Reading an antibody interface with an XRE family transcriptional regulator

The surface this antibody Fv covers is made of short helices and their connecting loops, with charged and nonpolar side chains lying close together. It belongs to an XRE family transcriptional regulator from Alphaproteobacteria.

Target sequence: MTEIERFRETVEKFIASKGMTPTQFGREYAADPLFVFQLRDGREPRTPTRQRILEAIAAPKPEKEQAA

Starting Fv: VH: EVQLVESGGGLVQPGGSLRLSCAASGFTISDFAMNWVRQAPGKGLEWVGEIINPDKPSTTHYAESVKGRFTISRDDSKNSLYLQMNSLKTEDTAVYYCARETLEPTSSGYYYYGMDPWGQGTTVTVSS VL: DIVMTQTPLSLSVTPGQPASISCKSSQSLQDKYGGGLINWVLQKPGQSPQRLIYEGSKRFSGVPDRFSGSGSGTDFTLKISRVEAEDVGVYYCMQDLLFRTFGQGTKLEIK

Every structure and effect described here comes from a computed prediction of the interface, and none is measured. Each design is compared with the reference, meaning the best design so far, which at first is the starting Fv. Binder residues are marked VH or VL, and numbering runs sequentially along each chain.

1. VH Pro57, in CDR-H2, has no lasting contact with the target. Would the VH p.Pro57Lys design be predicted to bind better or worse than the reference? Neither; it comes out about the same. The lysine also finds no steady partner, which probably explains why exchanging a rigid ring for a flexible, charged chain matters so little. Proline stays.

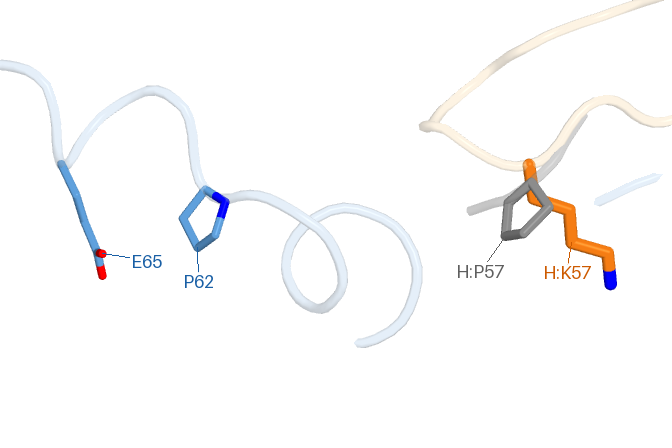
VH p.Pro57Lys is shown with the old side chain in gray, the new one in orange, and target Pro62 and Glu65 in blue. In every panel, a dashed line is a polar contact in that particular model; the discussion ignores those that don't recur across predictions.

2. VL Leu37, in CDR-L1, rests against target Leu34 and Phe37. Does the VL p.Leu37Phe design gain or lose predicted affinity? It loses affinity in the model, and leucine is kept. The complex cannot be placed reliably, so the new contacts are unknown. Phenylalanine preserves the nonpolar character, which suggests that its size or flat shape is the difficulty.

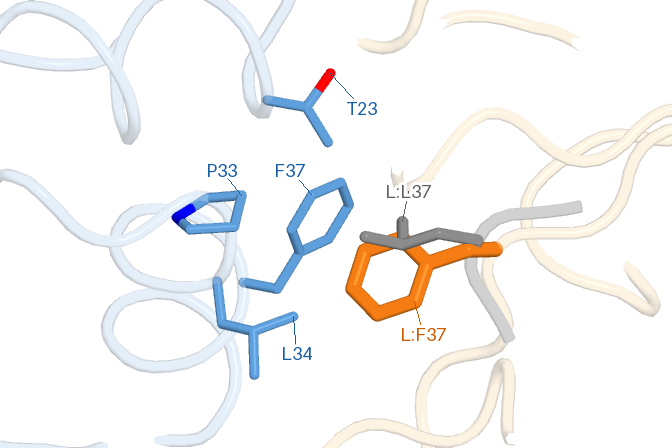
VL p.Leu37Phe appears with target Thr23, Pro33, Leu34 and Phe37.

3. VH Ala33, in CDR-H1, forms a backbone-to-backbone hydrogen bond with target Gly19. What would you expect VH p.Ala33Leu to do to the strength of binding, if anything? Probably weaken it greatly, according to the prediction. No trustworthy arrangement of the complex emerges. Backbones close enough to bond may leave room for a methyl group but little more, and alanine remains.

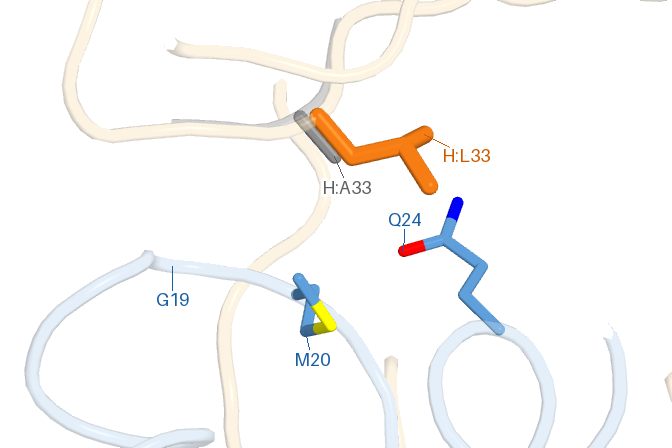
VH p.Ala33Leu is laid onto the reference pose, with target Gly19, Met20 and Gln24.

4. Return to VL Leu37 and its partners, target Leu34 and Phe37. Would the VL p.Leu37Tyr design be expected to bind better or worse than the reference? Far worse, so it is set aside. There is no dependable structure to inspect. Tyrosine brings the bulk of phenylalanine plus a hydroxyl, which could be costly to bury among nonpolar neighbours.

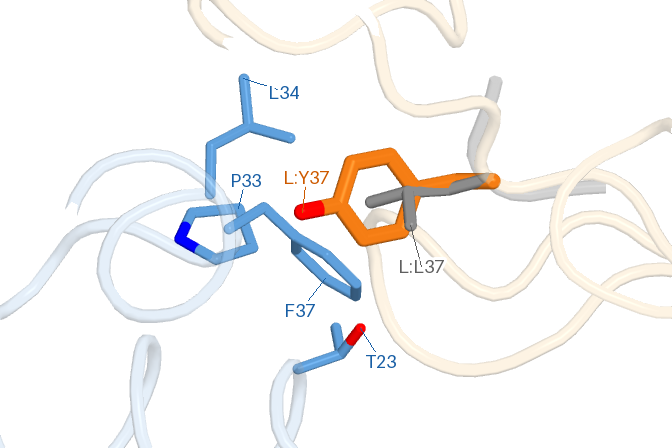
VL p.Leu37Tyr is overlaid on the reference pose, with target Thr23, Pro33, Leu34 and Phe37.

5. VL Phe99, in CDR-L3, lies against target Arg27. Does VL p.Phe99Arg bring a gain or a loss of computed affinity? A large loss, and the reference stands. The binding geometry is left uncertain. An aromatic face can interact favorably with arginine, whereas a second arginine would plausibly set two positive charges against each other.

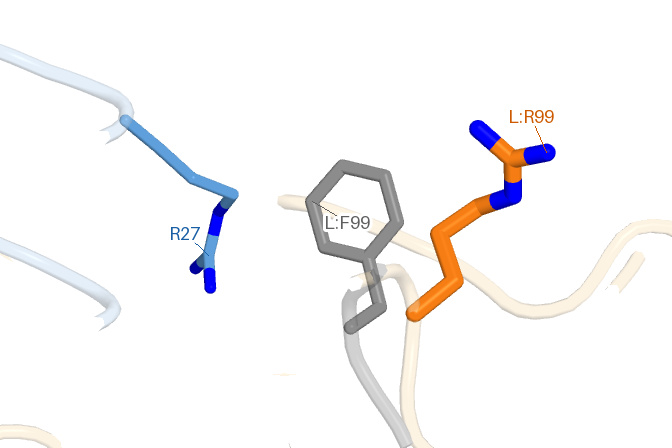
VL p.Phe99Arg is placed on the reference pose, with target Arg27.

6. VH Pro54, in CDR-H2, makes no consistent contact with the target. What, if anything, would you expect VH p.Pro54Thr to do to binding? The prediction is that it strengthens it greatly. Threonine settles against target Glu28 and Tyr29, although VL Tyr33 and VL Gly34 lose their contacts with target Asp41. The new packing, perhaps helped by freeing the backbone from proline's ring, seems to outweigh those losses. This design becomes the reference.

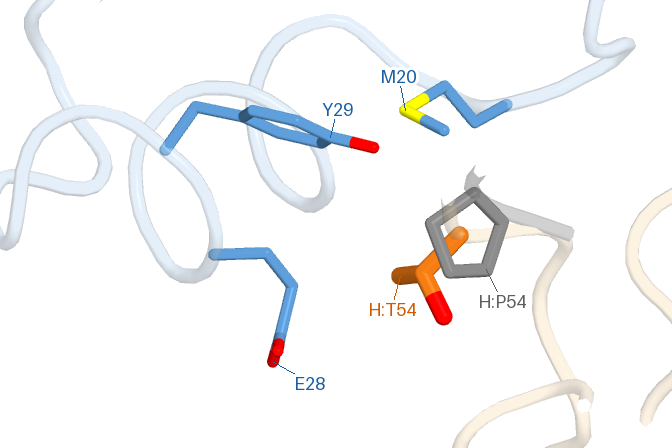
VH p.Pro54Thr is drawn with target Met20, Glu28 and Tyr29.

7. In the new reference, VL Phe99 still leans on target Arg27. Would the VL p.Phe99Gly design bind better or worse in the model? Worse than the reference, so phenylalanine stays. Glycine keeps no regular contact with the target. Removing the ring probably costs useful packing, and may also loosen the loop.

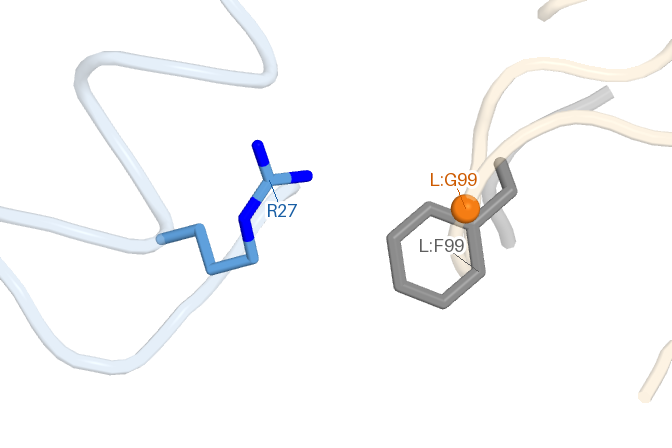
VL p.Phe99Gly is shown with target Arg27.

8. VL p.Phe99Gln replaces that same ring beside target Arg27 with a neutral, polar side chain. Is affinity predicted to rise or fall? It falls sharply, and the mutation is dropped. Glutamine holds no steady contact, and packing gained elsewhere, by VH Tyr110 on target Glu12 and VL Tyr33 on target Asp41, does not compensate. The missing ring is the likely cause, though the contacts do not explain why glutamine costs more than glycine.

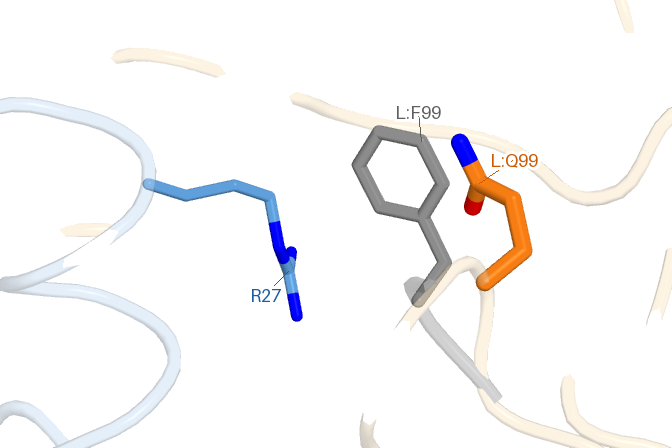
VL p.Phe99Gln is shown with target Arg27.

9. VH Asp55, in CDR-H2, only grazes target Lys18, Tyr29 and Ala56. How would you expect VH p.Asp55Glu to affect binding, if at all? It is predicted to strengthen it. Glutamate forms a salt bridge with target Lys18, packs against target Phe14 and makes a backbone hydrogen bond to target Tyr29. An extra methylene apparently brings the same charge within reach of a partner. This design is now the reference.

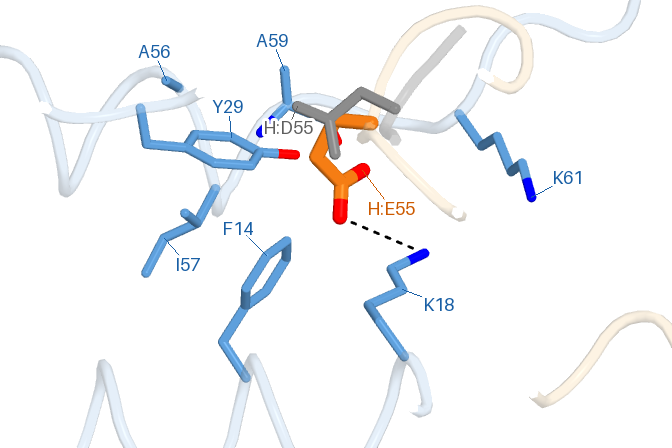
VH p.Asp55Glu appears among target residues including Phe14, Lys18, Tyr29 and Ala56.

10. VH Leu103, in CDR-H3, nestles against target Ile15, Gly19 and Met20. Would the VH p.Leu103Asp design be predicted to bind better or worse than the reference? Far worse, and leucine is retained. The model settles on no reliable complex. A carboxylate on this largely nonpolar patch would probably have to shed water with no opposite charge to repay the cost.

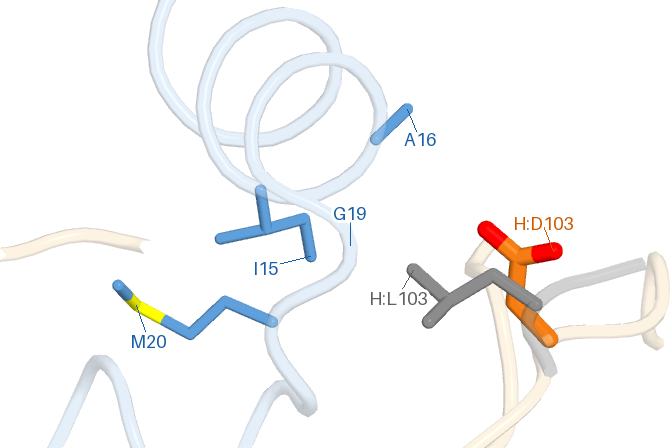
VH p.Leu103Asp is laid onto the reference pose, with target Ile15, Ala16, Gly19 and Met20.

11. With VH Glu55 now in place, VL Phe99 continues to touch target Arg27. Does the VL p.Phe99Gln design gain or lose modelled affinity in this background? It again loses a great deal and is discarded. Glutamine finds no lasting partner, VH Tyr110 gains a hydrogen bond to the backbone of target Arg40, and VH Tyr113 parts from target Phe37. The change in CDR-H2 does not appear to make the ring dispensable.

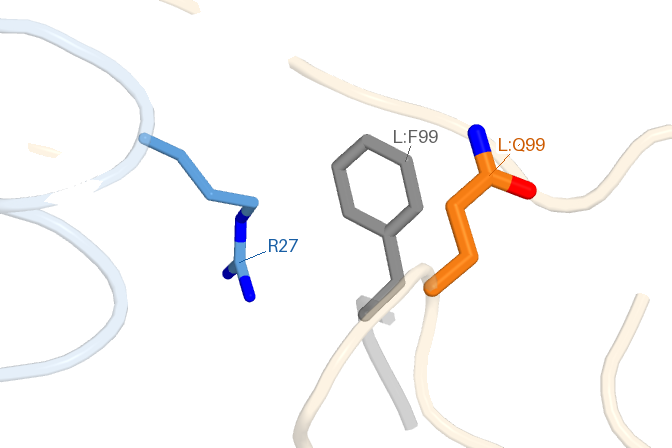
VL p.Phe99Gln is drawn with target Arg27.

12. VH Thr59, in CDR-H2, just brushes target Glu28. What would you expect VH p.Thr59Asn to do to binding strength, if anything? Probably weaken it, by the prediction, so threonine stays. Asparagine has no stable contact, and VH Thr54 loses its packing against target Glu28. The effect may be indirect, with the branched threonine helping to hold the loop in position.

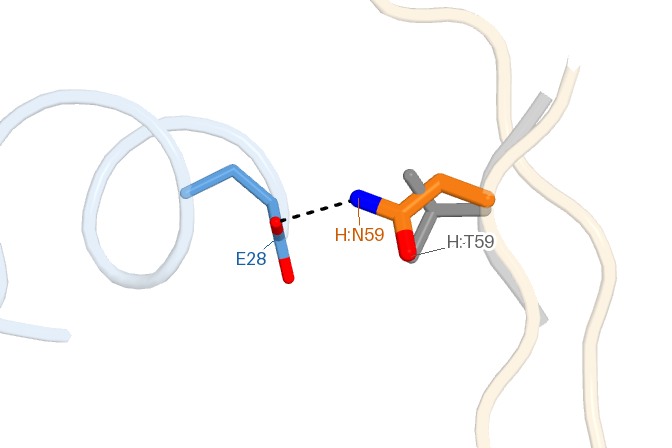
VH p.Thr59Asn appears with target Glu28.

13. VL Asp31, in CDR-L1, touches target Leu34 and lies near target Asp41. Would the VL p.Asp31Ile design be expected to bind better or worse than the reference? Better. Isoleucine meets target Phe37 and VL Leu37 gains contact with target Thr23, while VH Tyr113 loses its hydrogen bond to that threonine. Relief of repulsion between the aspartates and new nonpolar packing could both contribute. This design takes over as the reference.

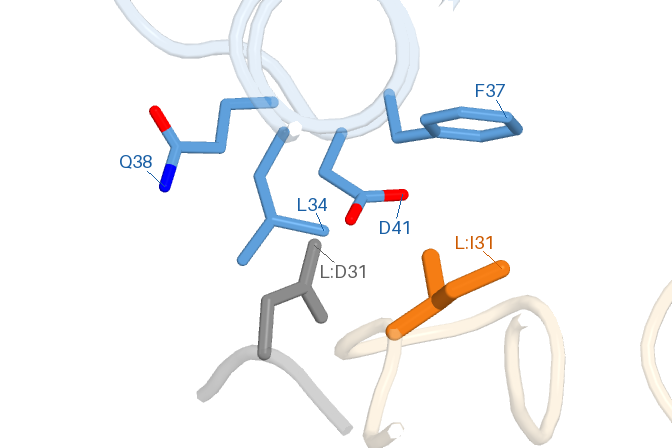
VL p.Asp31Ile is shown with target Leu34, Phe37, Gln38 and Asp41.

14. VL Leu37 now sits against target Thr23, Leu34 and Phe37. Does the VL p.Leu37Val design gain or lose predicted affinity? It loses, and leucine remains. Valine scarcely reaches those partners. Elsewhere, VL Lys32, VL Glu55 and VL Asp96 gain contacts with target Asp41, Phe37 and Thr23 respectively, while VH Leu103 leaves target Gly19 and VH Tyr113 leaves target Phe37. Valine seems too short for a site where the aromatic rings seem too bulky.

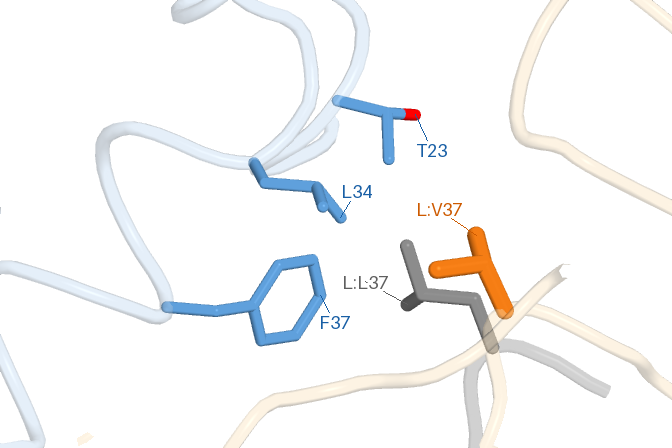
VL p.Leu37Val is drawn with target Thr23, Leu34 and Phe37.

15. In the current reference, VH Glu55 packs against target Tyr29 and hydrogen-bonds to it. What would you expect the reversal, VH p.Glu55Asp, to do to binding? Probably nothing; the prediction is about the same, and glutamate is kept. Aspartate only skims target Tyr29, Ala56 and Ala59, so the contacts do not readily explain the tie. The salt bridge of design 9 is absent from this reference, which hints that glutamate's advantage depends on its background.

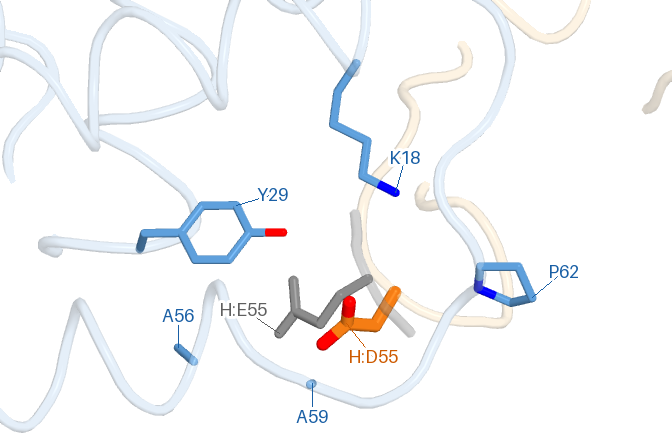
VH p.Glu55Asp appears with target Lys18, Tyr29, Ala56, Ala59 and Pro62.

16. VH Phe32, in CDR-H1, makes only glancing contact with target Lys18 and Gly19. Would the VH p.Phe32Ser design be predicted to bind better or worse than the reference? Neither; it is about the same, and the reference is unchanged. Serine touches the same residues just as lightly, suggesting that this ring contributes little to the interface.

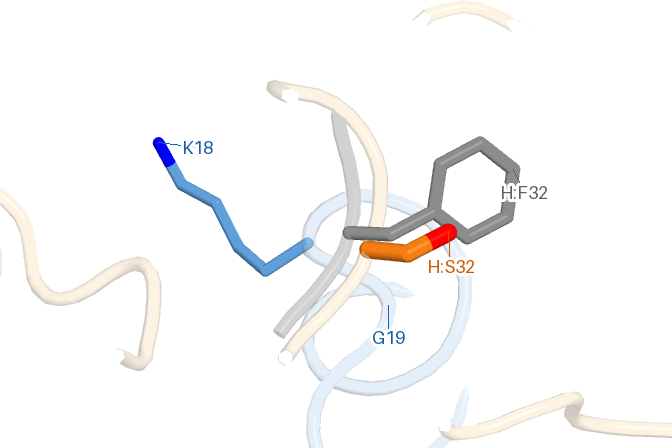
VH p.Phe32Ser is shown with target Lys18 and Gly19.

The best design overall is design 13, which carries VH p.Pro54Thr, VH p.Asp55Glu and VL p.Asp31Ile. It is predicted to bind far better than the starting Fv, and its interface is modelled with moderate confidence.

Final Fv: VH: EVQLVESGGGLVQPGGSLRLSCAASGFTISDFAMNWVRQAPGKGLEWVGEIINTEKPSTTHYAESVKGRFTISRDDSKNSLYLQMNSLKTEDTAVYYCARETLEPTSSGYYYYGMDPWGQGTTVTVSS VL: DIVMTQTPLSLSVTPGQPASISCKSSQSLQIKYGGGLINWVLQKPGQSPQRLIYEGSKRFSGVPDRFSGSGSGTDFTLKISRVEAEDVGVYYCMQDLLFRTFGQGTKLEIK

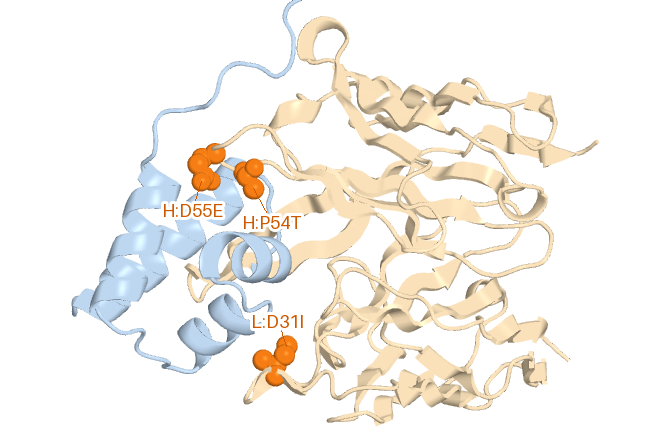
The whole final complex is shown with the target in pale blue, the binder in pale orange, and the side chains that differ from the start as orange spheres.

What does this target want from a binder? In VH, the predictions favor threonine over proline at position 54, against target Glu28 and Tyr29, and a nonpolar leucine at 103, against target Ile15 and Met20. They prefer a small alanine at VH 33, where the backbone meets target Gly19, and threonine over asparagine at VH 59. Glutamate at VH 55 helps in one background and ties with aspartate in another, while VH 32 and VH 57 tolerate the substitutions tried. The modelled interface also includes a salt bridge from VH Glu50 to target Arg27 and packing by VH Tyr110, Tyr111 and Tyr113, although no mutation tests their importance.

In VL, the predictions favor phenylalanine at position 99, against target Arg27, and medium-sized aliphatic side chains over the patch around target Leu34 and Phe37, with isoleucine at VL 31 and leucine at VL 37. They argue against removing the ring at VL 99, shortening VL 37 or making it aromatic, adding bulk at VH 33, and placing negative charge at VH 103 or VL 31.